# An antibody Fv against a Gp16 family phage-associated protein

The target was a Gp16 family phage-associated protein from Burkholderiaceae, possibly a single domain of it: MALKTLEEVRAEFDRCGVSVSSWAVKHGIPRNIVNGVLQGRLKGKRGHAHNAAVLLGLKDGVVNREEAREPDLCEVLPAREG

The starting Fv had these heavy and light variable domains: VH: QVQLQESGPGLVKPSETLSLTCTVSGFSVSDYWWHWVRQAPGKGLEWLGVIYDLEYTEYNTPFTSRLTISVDTSKNQFSLKLSSVTAADTAVYYCARADDNVIDHWGQGTLVTVSS VL: EIVLTQSPDFQSVTPKEKVTITCRASQSVGRLLHWYQQKPDQSPKLLIKHASTLESGIPSRFSGSGSGTDFTLTINSLEAEDAATYYCQQVFDSPQTFGQGTKLEIK

Predicted complex (target, then binder):
């Protein structure tokens, strides 16, 4: 899978109606860290920021938590919104 | 052996700037995330702020206008400046190291008294 | 801001008893909650990270449980050296916050 840009990921949150807060709770990542990654303030080199970047499709890597990377935010729900 | 040590004046006059430095030994300041936490006498712990990734800071809401946290990689130190202090800022100040968003090392703490 | 409310504020306990301390968050923090022990005139010490993971070097009589909004720190068979104040901390959202603390004294 090709890596996504920040703009693509932010657009997916909007398009799928997924809140950053609910995404953060689901993946066990602090909301401020997810926001920092989405705003480009955090580079995602290690720890929670790294895991967020990988799970969002911004970075190729291995998460150091149990949850697998989701290929598309809309895939979290059974219905797909175009 | 000792990993984090706070230093700075123990007495600060009202309206002046409280300035503290945390000297890190045994670790590089560039390898971790760094917090300041304080505790007023007889009270609980109060999170002041953190520096992420050496450059990004977040501050507790009441302090956003008067708190600055910074890093000096050449001295392996990070610092706190709190401007316009009052007696309410009297507390023990702790510097702290976080790994993976978990505070796992604390300095010994330094009491700062704000008094005329 | 996420408020953490601990219960009880204070408890006088007998050695060998099981002690339970609770921490309730005003909104979900997932499992991003940590527990610290602070003895008089000492710095805090990490006990439990991520709700239930025991920090290296901490006695196994300490355990943590919970997720979301309701969390528990348990001390099975209290020792005299466990007299201290215990704090929960959430790191889910900024500002990070601590509970008000629970002070345990030994009878």
């Amino acid at each position: 899978m090709a890596l996504k840009t920040l703009e693509e990921v932010r657009a997916e949150f909007d398009r799928c109606g997924v809140s950053v807060s609910s995404w953060a709770v689901k993946h066990g990542i602090p909301r401020n860290i997810v926001n920092g990654v989405l705003q480009g303030r955090l580079k995602g080199k290690r720890g929670h920021a790294h895991n967020a970047a990988v799970l969002l499709g911004l970075k190729d890597g291995v998460v150091n938590r149990e949850e697998a990377r989701e290929p598309d935010l809309c895939e979290v729900l059974p219905a797909r919104e175009g | 052996q000792v990993q984090l040590q706070e230093s700075g004046p123990g007495l600060v006059k009202p309206s002046e700037t409280l300035s503290l430095t945390c000297t890190v030994s045994g670790f590089s300041v560039s390898d971790y995330w760094w917090h300041w936490v304080r505790q007023a006498p007889g009270k609980g712990l109060e999170w002041l702020g953190v520096i992420y990734d050496l450059e990004y800071t977040e501050y507790n809401t009441p302090f956003t206008s008067r708190l600055t946290i910074s890093v000096d990689t050449s001295k392996n130190q990070f610092s706190l400046k709190l401007s316009s202090v009052t007696a309410a800022d009297t507390a023990v100040y702790y510097c702290a190291r976080a790994d993976d968003n978990v505070i796992d090392h604390w300095g010994q703490g330094t009491l700062v008294t704000v008094s005329s | 801001e996420i408020v953490l409310t601990q219960s009880p504020d204070f408890q006088s306990v007998t050695p060998k008893e099981k002690v339970t301390i609770t921490c309730r968050a005003s909104q979900s923090v997932g499992r991003l909650l940590h527990w610290y022990q602070q003895k008089p005139d000492q710095s805090p010490k990490l006990l439990i990270k991520h709700a239930s993971t025991l920090e290296s070097g901490i006695p196994s009589r300490f355990s943590g449980s919970g997720s979301g909004t309701d969390f528990t720190l348990t001390i099975n068979s209290l020792e005299a050296e466990d007299a201290a104040t215990y704090y929960c901390q959430q790191v889910f959202d900024s500002p990070q916050t601590f509970g008000q603390g629970t002070k345990l004294e030994i009878k």

Numbering is sequential along each chain and follows no antibody scheme. On the target, the site ran from helical Ala24 and Val25, through a Gly28–Pro30 loop, into a helix bearing Arg31, Asn32 and Ile33. It also included a basic loop carrying Arg41, Leu42, Lys43 and Arg46, followed by helical His48.

All structures and binding effects here, however plausible, were computed rather than measured.

## CDR-H1 and CDR-L3

The first trial made heavy p.Tyr32Lys in CDR-H1. The starting Fv could not be placed reliably on the target, so the tyrosine's contacts were unknown. Predicted affinity was roughly maintained. The lysine found no lasting partner, and the starting design remained the current lead.

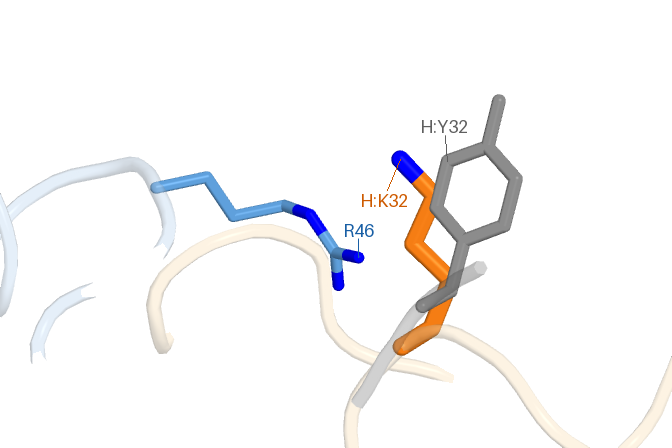
Heavy p.Tyr32Lys near target Arg46, with the old side chain gray, the new one orange and the target blue. Dashes in these pictures mark polar contacts in a single prediction; a bond that most other predictions lack is treated as absent in the text.

Light p.Phe92His changed a CDR-L3 ring whose partners were likewise unknown. What followed was impaired predicted binding. The pose stayed uncertain, so a preference for the less polar ring could only be guessed at.

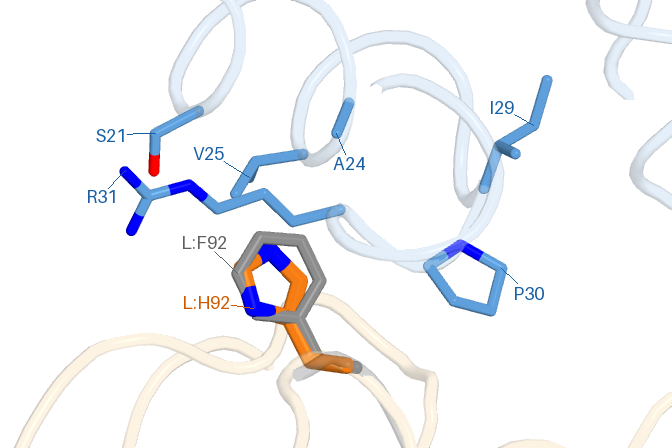
Light p.Phe92His beside target Ala24, Val25, Pro30 and Arg31.

Next door, light p.Asp93Glu lengthened an acidic side chain that had no assigned contacts. Computed affinity diminished against the current lead. No trustworthy pose emerged, but keeping the charge was apparently not enough.

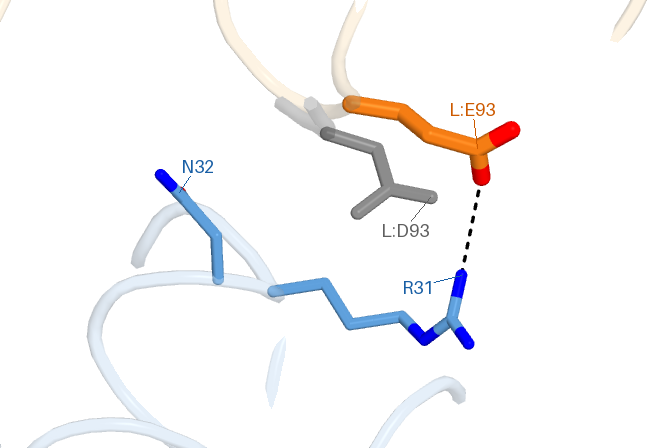
Light p.Asp93Glu beside target Arg31 and Asn32.

Light p.Asp93Tyr replaced the same aspartate with a large, neutral ring. This Fv was predicted to grip the target worse, and its placement was too uncertain to show why.

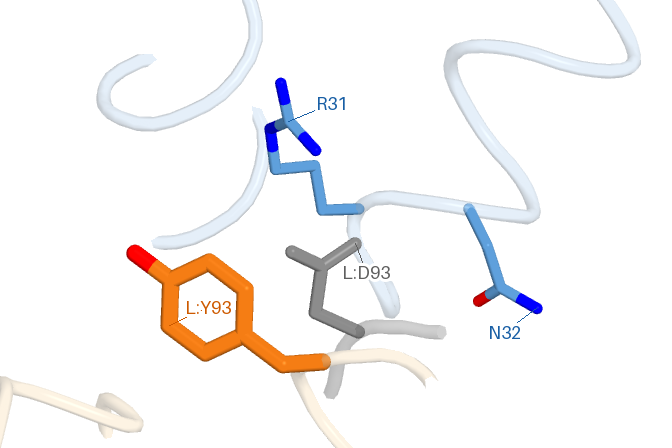
Light p.Asp93Tyr with target Arg31 and Asn32.

Light p.Asp93Ala cut that side chain to a methyl group. The modelled hold loosened, again without a dependable pose. Together, these swaps suggested that both the charge and the short reach of aspartate mattered, and it stayed.

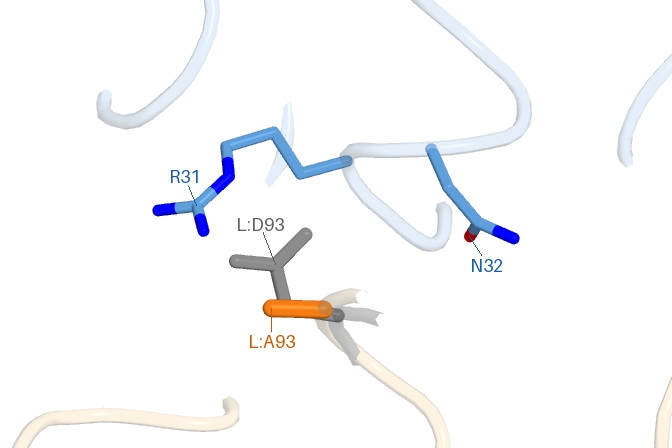
Light p.Asp93Ala near target Arg31 and Asn32.

## CDR-H2 and the light-chain flank

Heavy p.Asp53Glu added a methylene to a CDR-H2 aspartate whose contacts were also undefined. The variant outperformed the current lead in predicted binding and replaced it. The complex now had a credible pose, with the glutamate lying against target Leu42 and Lys43 and hydrogen-bonding to the backbone of Lys43, Gly44 and Lys45. Consecutive backbone amides can cradle a carboxylate, and in this background the extra reach probably helped.

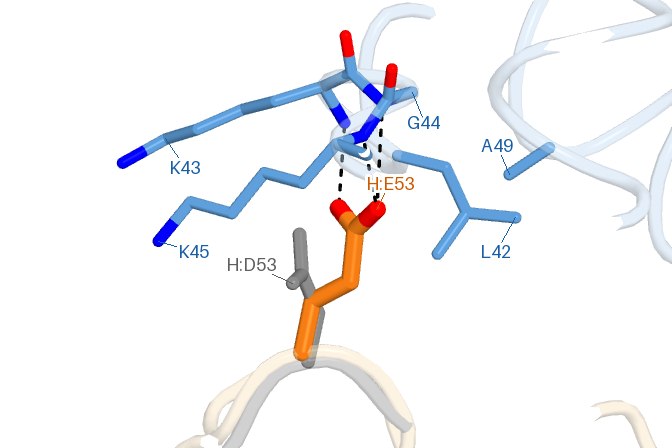
Heavy p.Asp53Glu beside target Leu42, Lys43, Gly44 and Lys45.

Light p.Phe92Glu put an acid where the ring had rested on target Ala24, Val25 and Arg31, with a main-chain hydrogen bond to Arg31. Predicted affinity fell sharply, and the Fv could no longer be placed with confidence. As histidine had also fared poorly, this patch seemed to need a hydrophobic partner despite the nearby arginine.

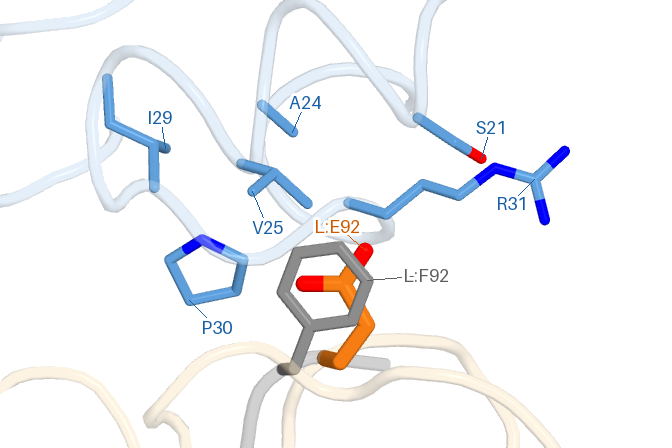
Light p.Phe92Glu with target Ala24, Val25, Pro30 and Arg31.

In CDR-L1, light p.Arg31Ser shortened a residue that made no persistent contact. The swap had little net effect on computed binding and was not kept. Serine made no such contact either, as might be expected outside the interface.

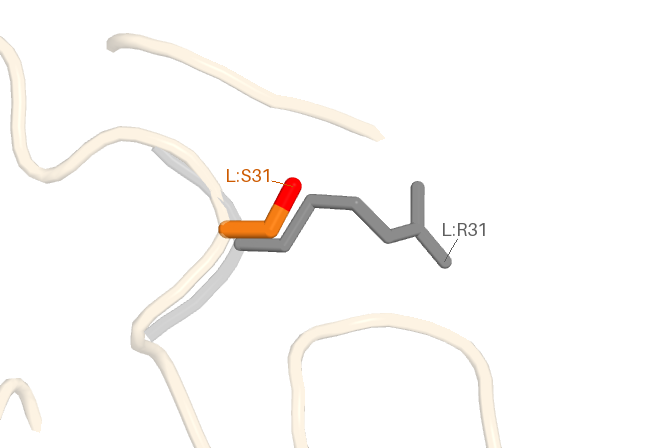
Light p.Arg31Ser, with no target residue near enough to draw.

## Around target Asn32 and Ile33

Heavy p.Trp33Asp exchanged a CDR-H1 indole, packed against target Ile33, for a small acid. Predicted affinity improved greatly, making this the current lead. The aspartate formed a salt bridge with target Arg46, while heavy Asp31 lost its own bridge to that arginine and heavy Tyr32 gained a backbone hydrogen bond to it. A well-placed countercharge was probably worth more here than the bulky ring.

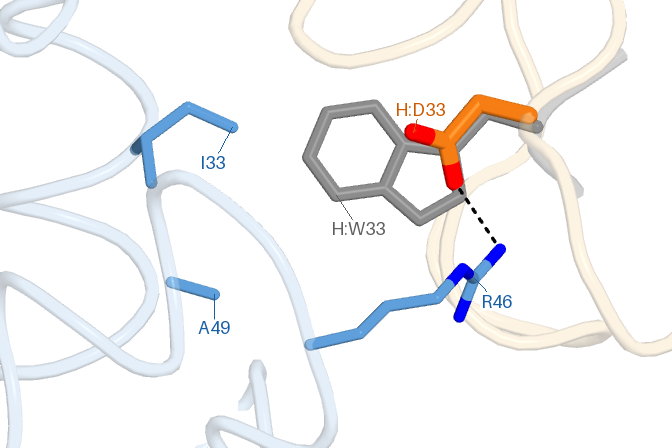
Heavy p.Trp33Asp among target Ile33, Arg46 and Ala49.

Heavy p.Asn101Gln extended a CDR-H3 amide that only grazed target Pro30, Asn32 and Ile33. The Fv was predicted to grip about as well as before. Glutamine settled against target Pro30 and Ile33 without evident benefit, and asparagine was retained.

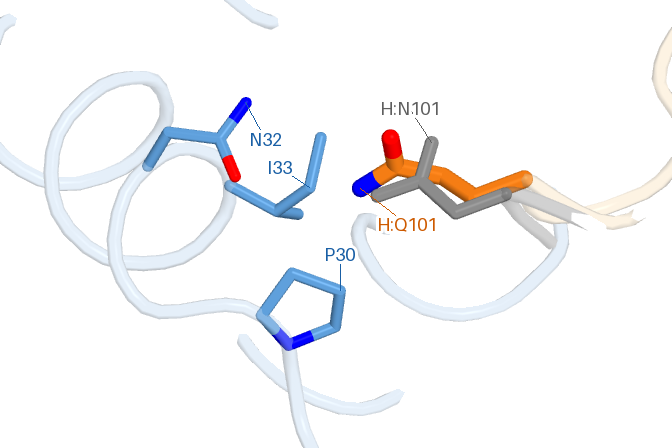
Heavy p.Asn101Gln near target Pro30, Asn32 and Ile33.

Light p.Gln96Phe replaced a CDR-L3 glutamine that had no stable partner on the target. The modelled hold tightened, and the swap was carried forward. The ring packed against target Asn32, perhaps filling space that glutamine had left open, although light Leu32 lost contact with target Ile29.

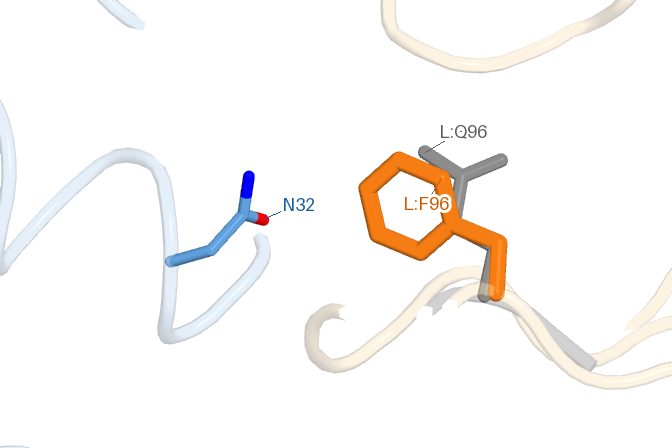
Light p.Gln96Phe beside target Asn32.

## CDR-H2 and CDR-L1

One trial combined the reversion heavy p.Glu53Asp with light p.Leu32Phe. The glutamate had lain along target Leu42, Lys43 and Lys45, bonding to the Lys43–Lys45 backbone, while the leucine had touched target Pro30. The pair surpassed the current lead in predicted binding, and both swaps were kept.

The aspartate retained only the packing and backbone bond at target Lys43, whereas the phenylalanine spread across target Gly28, Ile29, Pro30 and His48. Heavy Glu55 gained a salt bridge to target Lys43, heavy Asn101 a hydrogen bond to target Asn32, and light Phe92 contact with target Pro30. Heavy Tyr32 lost its bond to target Arg46, and light Ser94 eased away from target Asn32. Broader aromatic packing was a plausible contributor, but neither swap was tested alone in this background.

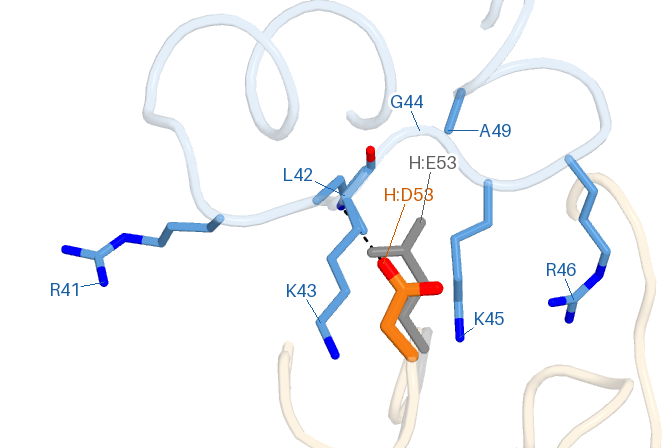
Heavy p.Glu53Asp beside the target stretch from Arg41 to Arg46.

Heavy p.Tyr52Gln removed a ring that hydrogen-bonded to target Asn32 and leaned on Ile33 and Leu42. Computed affinity decreased. Glutamine preserved the bond but not the packing, which suggested that the ring itself mattered. Heavy Glu58 also stopped packing against target Asn32, and heavy Asp99 lost its salt bridge to target Arg46.

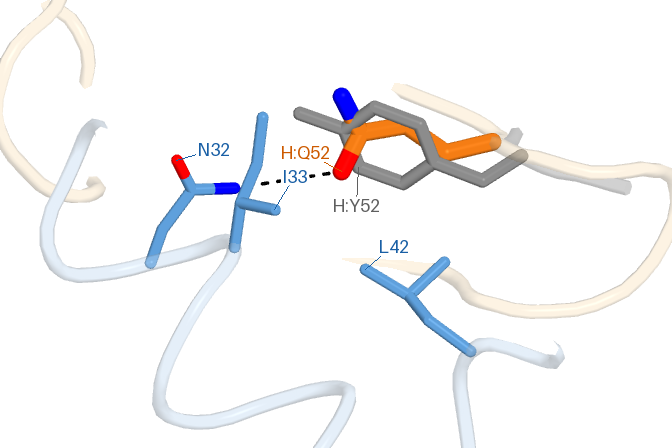
Heavy p.Tyr52Gln with target Asn32, Ile33 and Leu42.

Light p.Arg31Leu changed an arginine that by now just brushed target Ala68. Predicted binding was essentially unaffected, and the current lead stood. Like serine earlier, leucine formed no lasting contact, consistent with a peripheral position.

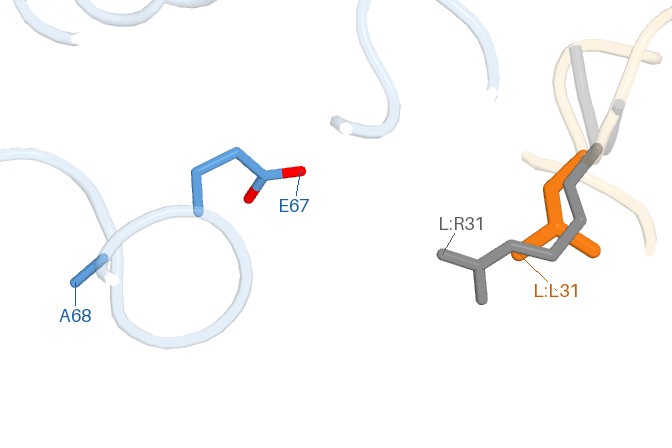
Light p.Arg31Leu near target Glu67 and Ala68.

## CDR-H3 and the surrounding loops

Heavy p.Asp100Thr came together with light p.Arg31Ile. The aspartate had sat against target Gly47 and His48 and hydrogen-bonded to the His48 backbone, while the arginine had skimmed target Ala68. Predicted affinity dropped far below that of the current lead. Threonine kept only the packing against target His48, and isoleucine engaged nothing consistently. The tolerance of light position 31 made loss of the aspartate the likelier cause, though this trial did not separate them.

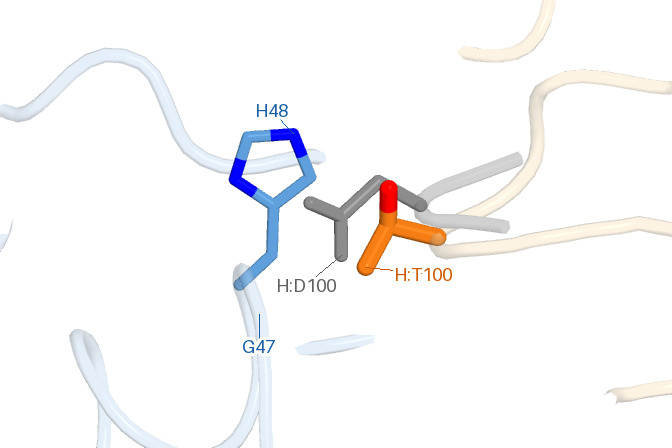
Heavy p.Asp100Thr beside target Gly47 and His48.

Heavy p.Asn101Met put a thioether in place of the amide now bonded to target Asn32. This Fv was predicted to grip far worse. Methionine found no steady partner, and heavy Asp53 lost its bond to the target Lys43 backbone, although heavy Tyr56 gained one to target Arg41. Since glutamine had been tolerated in an earlier lead, the position probably favored a polar amide.

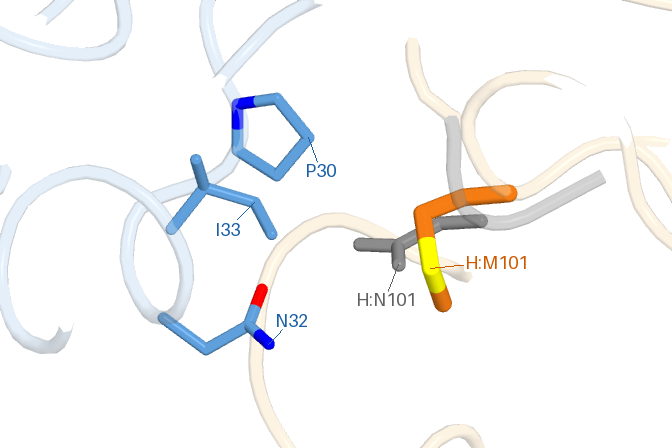
Heavy p.Asn101Met with target Pro30, Asn32 and Ile33.

Heavy p.Tyr52Ile was paired with light p.Phe32Tyr. The heavy tyrosine had contacted target Asn32, Ile33 and Leu42, and the light phenylalanine had covered target Gly28–Pro30 and His48. With both swaps present, the modelled hold loosened greatly. Isoleucine reached only target Leu42, while the new tyrosine gained a bond to the target Gly28 backbone but lost Ile29. Heavy Asp53 again lost its backbone bond to target Lys43. Removing the heavy-chain ring may have been costly, as with glutamine, but the added hydroxyl could have contributed too.

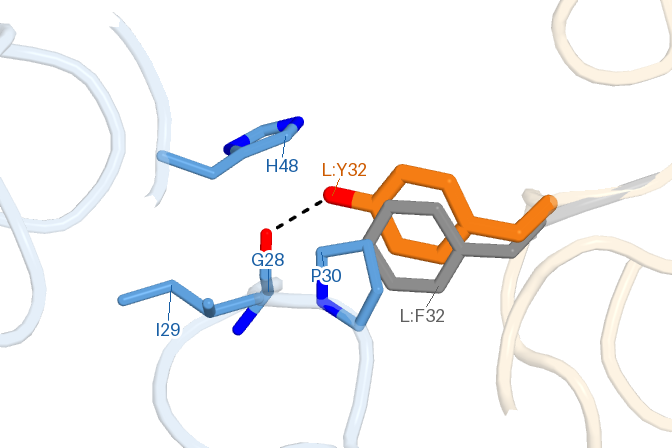
Light p.Phe32Tyr among target Gly28, Ile29, Pro30 and His48.

Light p.Ser94Thr added a methyl to a CDR-L3 serine in glancing contact with target Asn32. The variant roughly matched the current lead in predicted binding and was not adopted. Threonine packed against target Asn32 while heavy Glu58 ceased to, possibly an even trade.

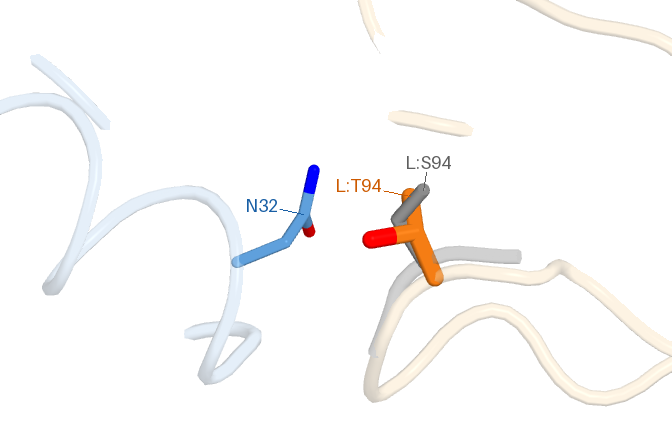
Light p.Ser94Thr beside target Asn32.

## The whole interface

The best design carried heavy p.Trp33Asp, light p.Leu32Phe and light p.Gln96Phe, with heavy position 53 back at aspartate. It had a confidently modelled interface and far better predicted binding than the start.

Its sequence was: VH: QVQLQESGPGLVKPSETLSLTCTVSGFSVSDYDWHWVRQAPGKGLEWLGVIYDLEYTEYNTPFTSRLTISVDTSKNQFSLKLSSVTAADTAVYYCARADDNVIDHWGQGTLVTVSS VL: EIVLTQSPDFQSVTPKEKVTITCRASQSVGRFLHWYQQKPDQSPKLLIKHASTLESGIPSRFSGSGSGTDFTLTINSLEAEDAATYYCQQVFDSPFTFGQGTKLEIK

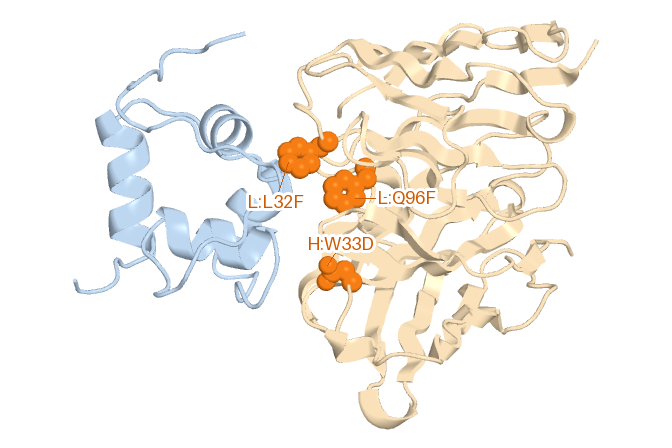
The final complex, with the target pale blue, the binder pale orange and side chains that differ from the start as orange spheres.

Along the target's basic loop, the predictions favored acids: heavy Asp33 and Asp99 at target Arg46, heavy Asp53 and Glu55 at target Lys43, and heavy Asp100 at the adjoining His48 backbone. Glutamate also served at heavy position 53. Target Arg31 paired with light Asp93, where aspartate had beaten every alternative tried.

For packing, they favored aromatic rings: light Phe92 over target Ala24 and Val25, light Phe32 across target Gly28–Pro30, light Phe96 against target Asn32, and heavy Tyr52 on target Ile33 and Leu42. Heavy Tyr56, never varied, covered target Gly36, Arg41 and Leu42. Target Asn32 also drew hydrogen bonds from heavy Tyr52, Glu58 and Asn101.

Light positions 31 and 94 tolerated the single swaps tried. The predictions argued against polar replacements for light Phe92, tryptophan at heavy 33, methionine at heavy 101 and losing the ring of heavy Tyr52, and less certainly against giving up the carboxylate of heavy Asp100.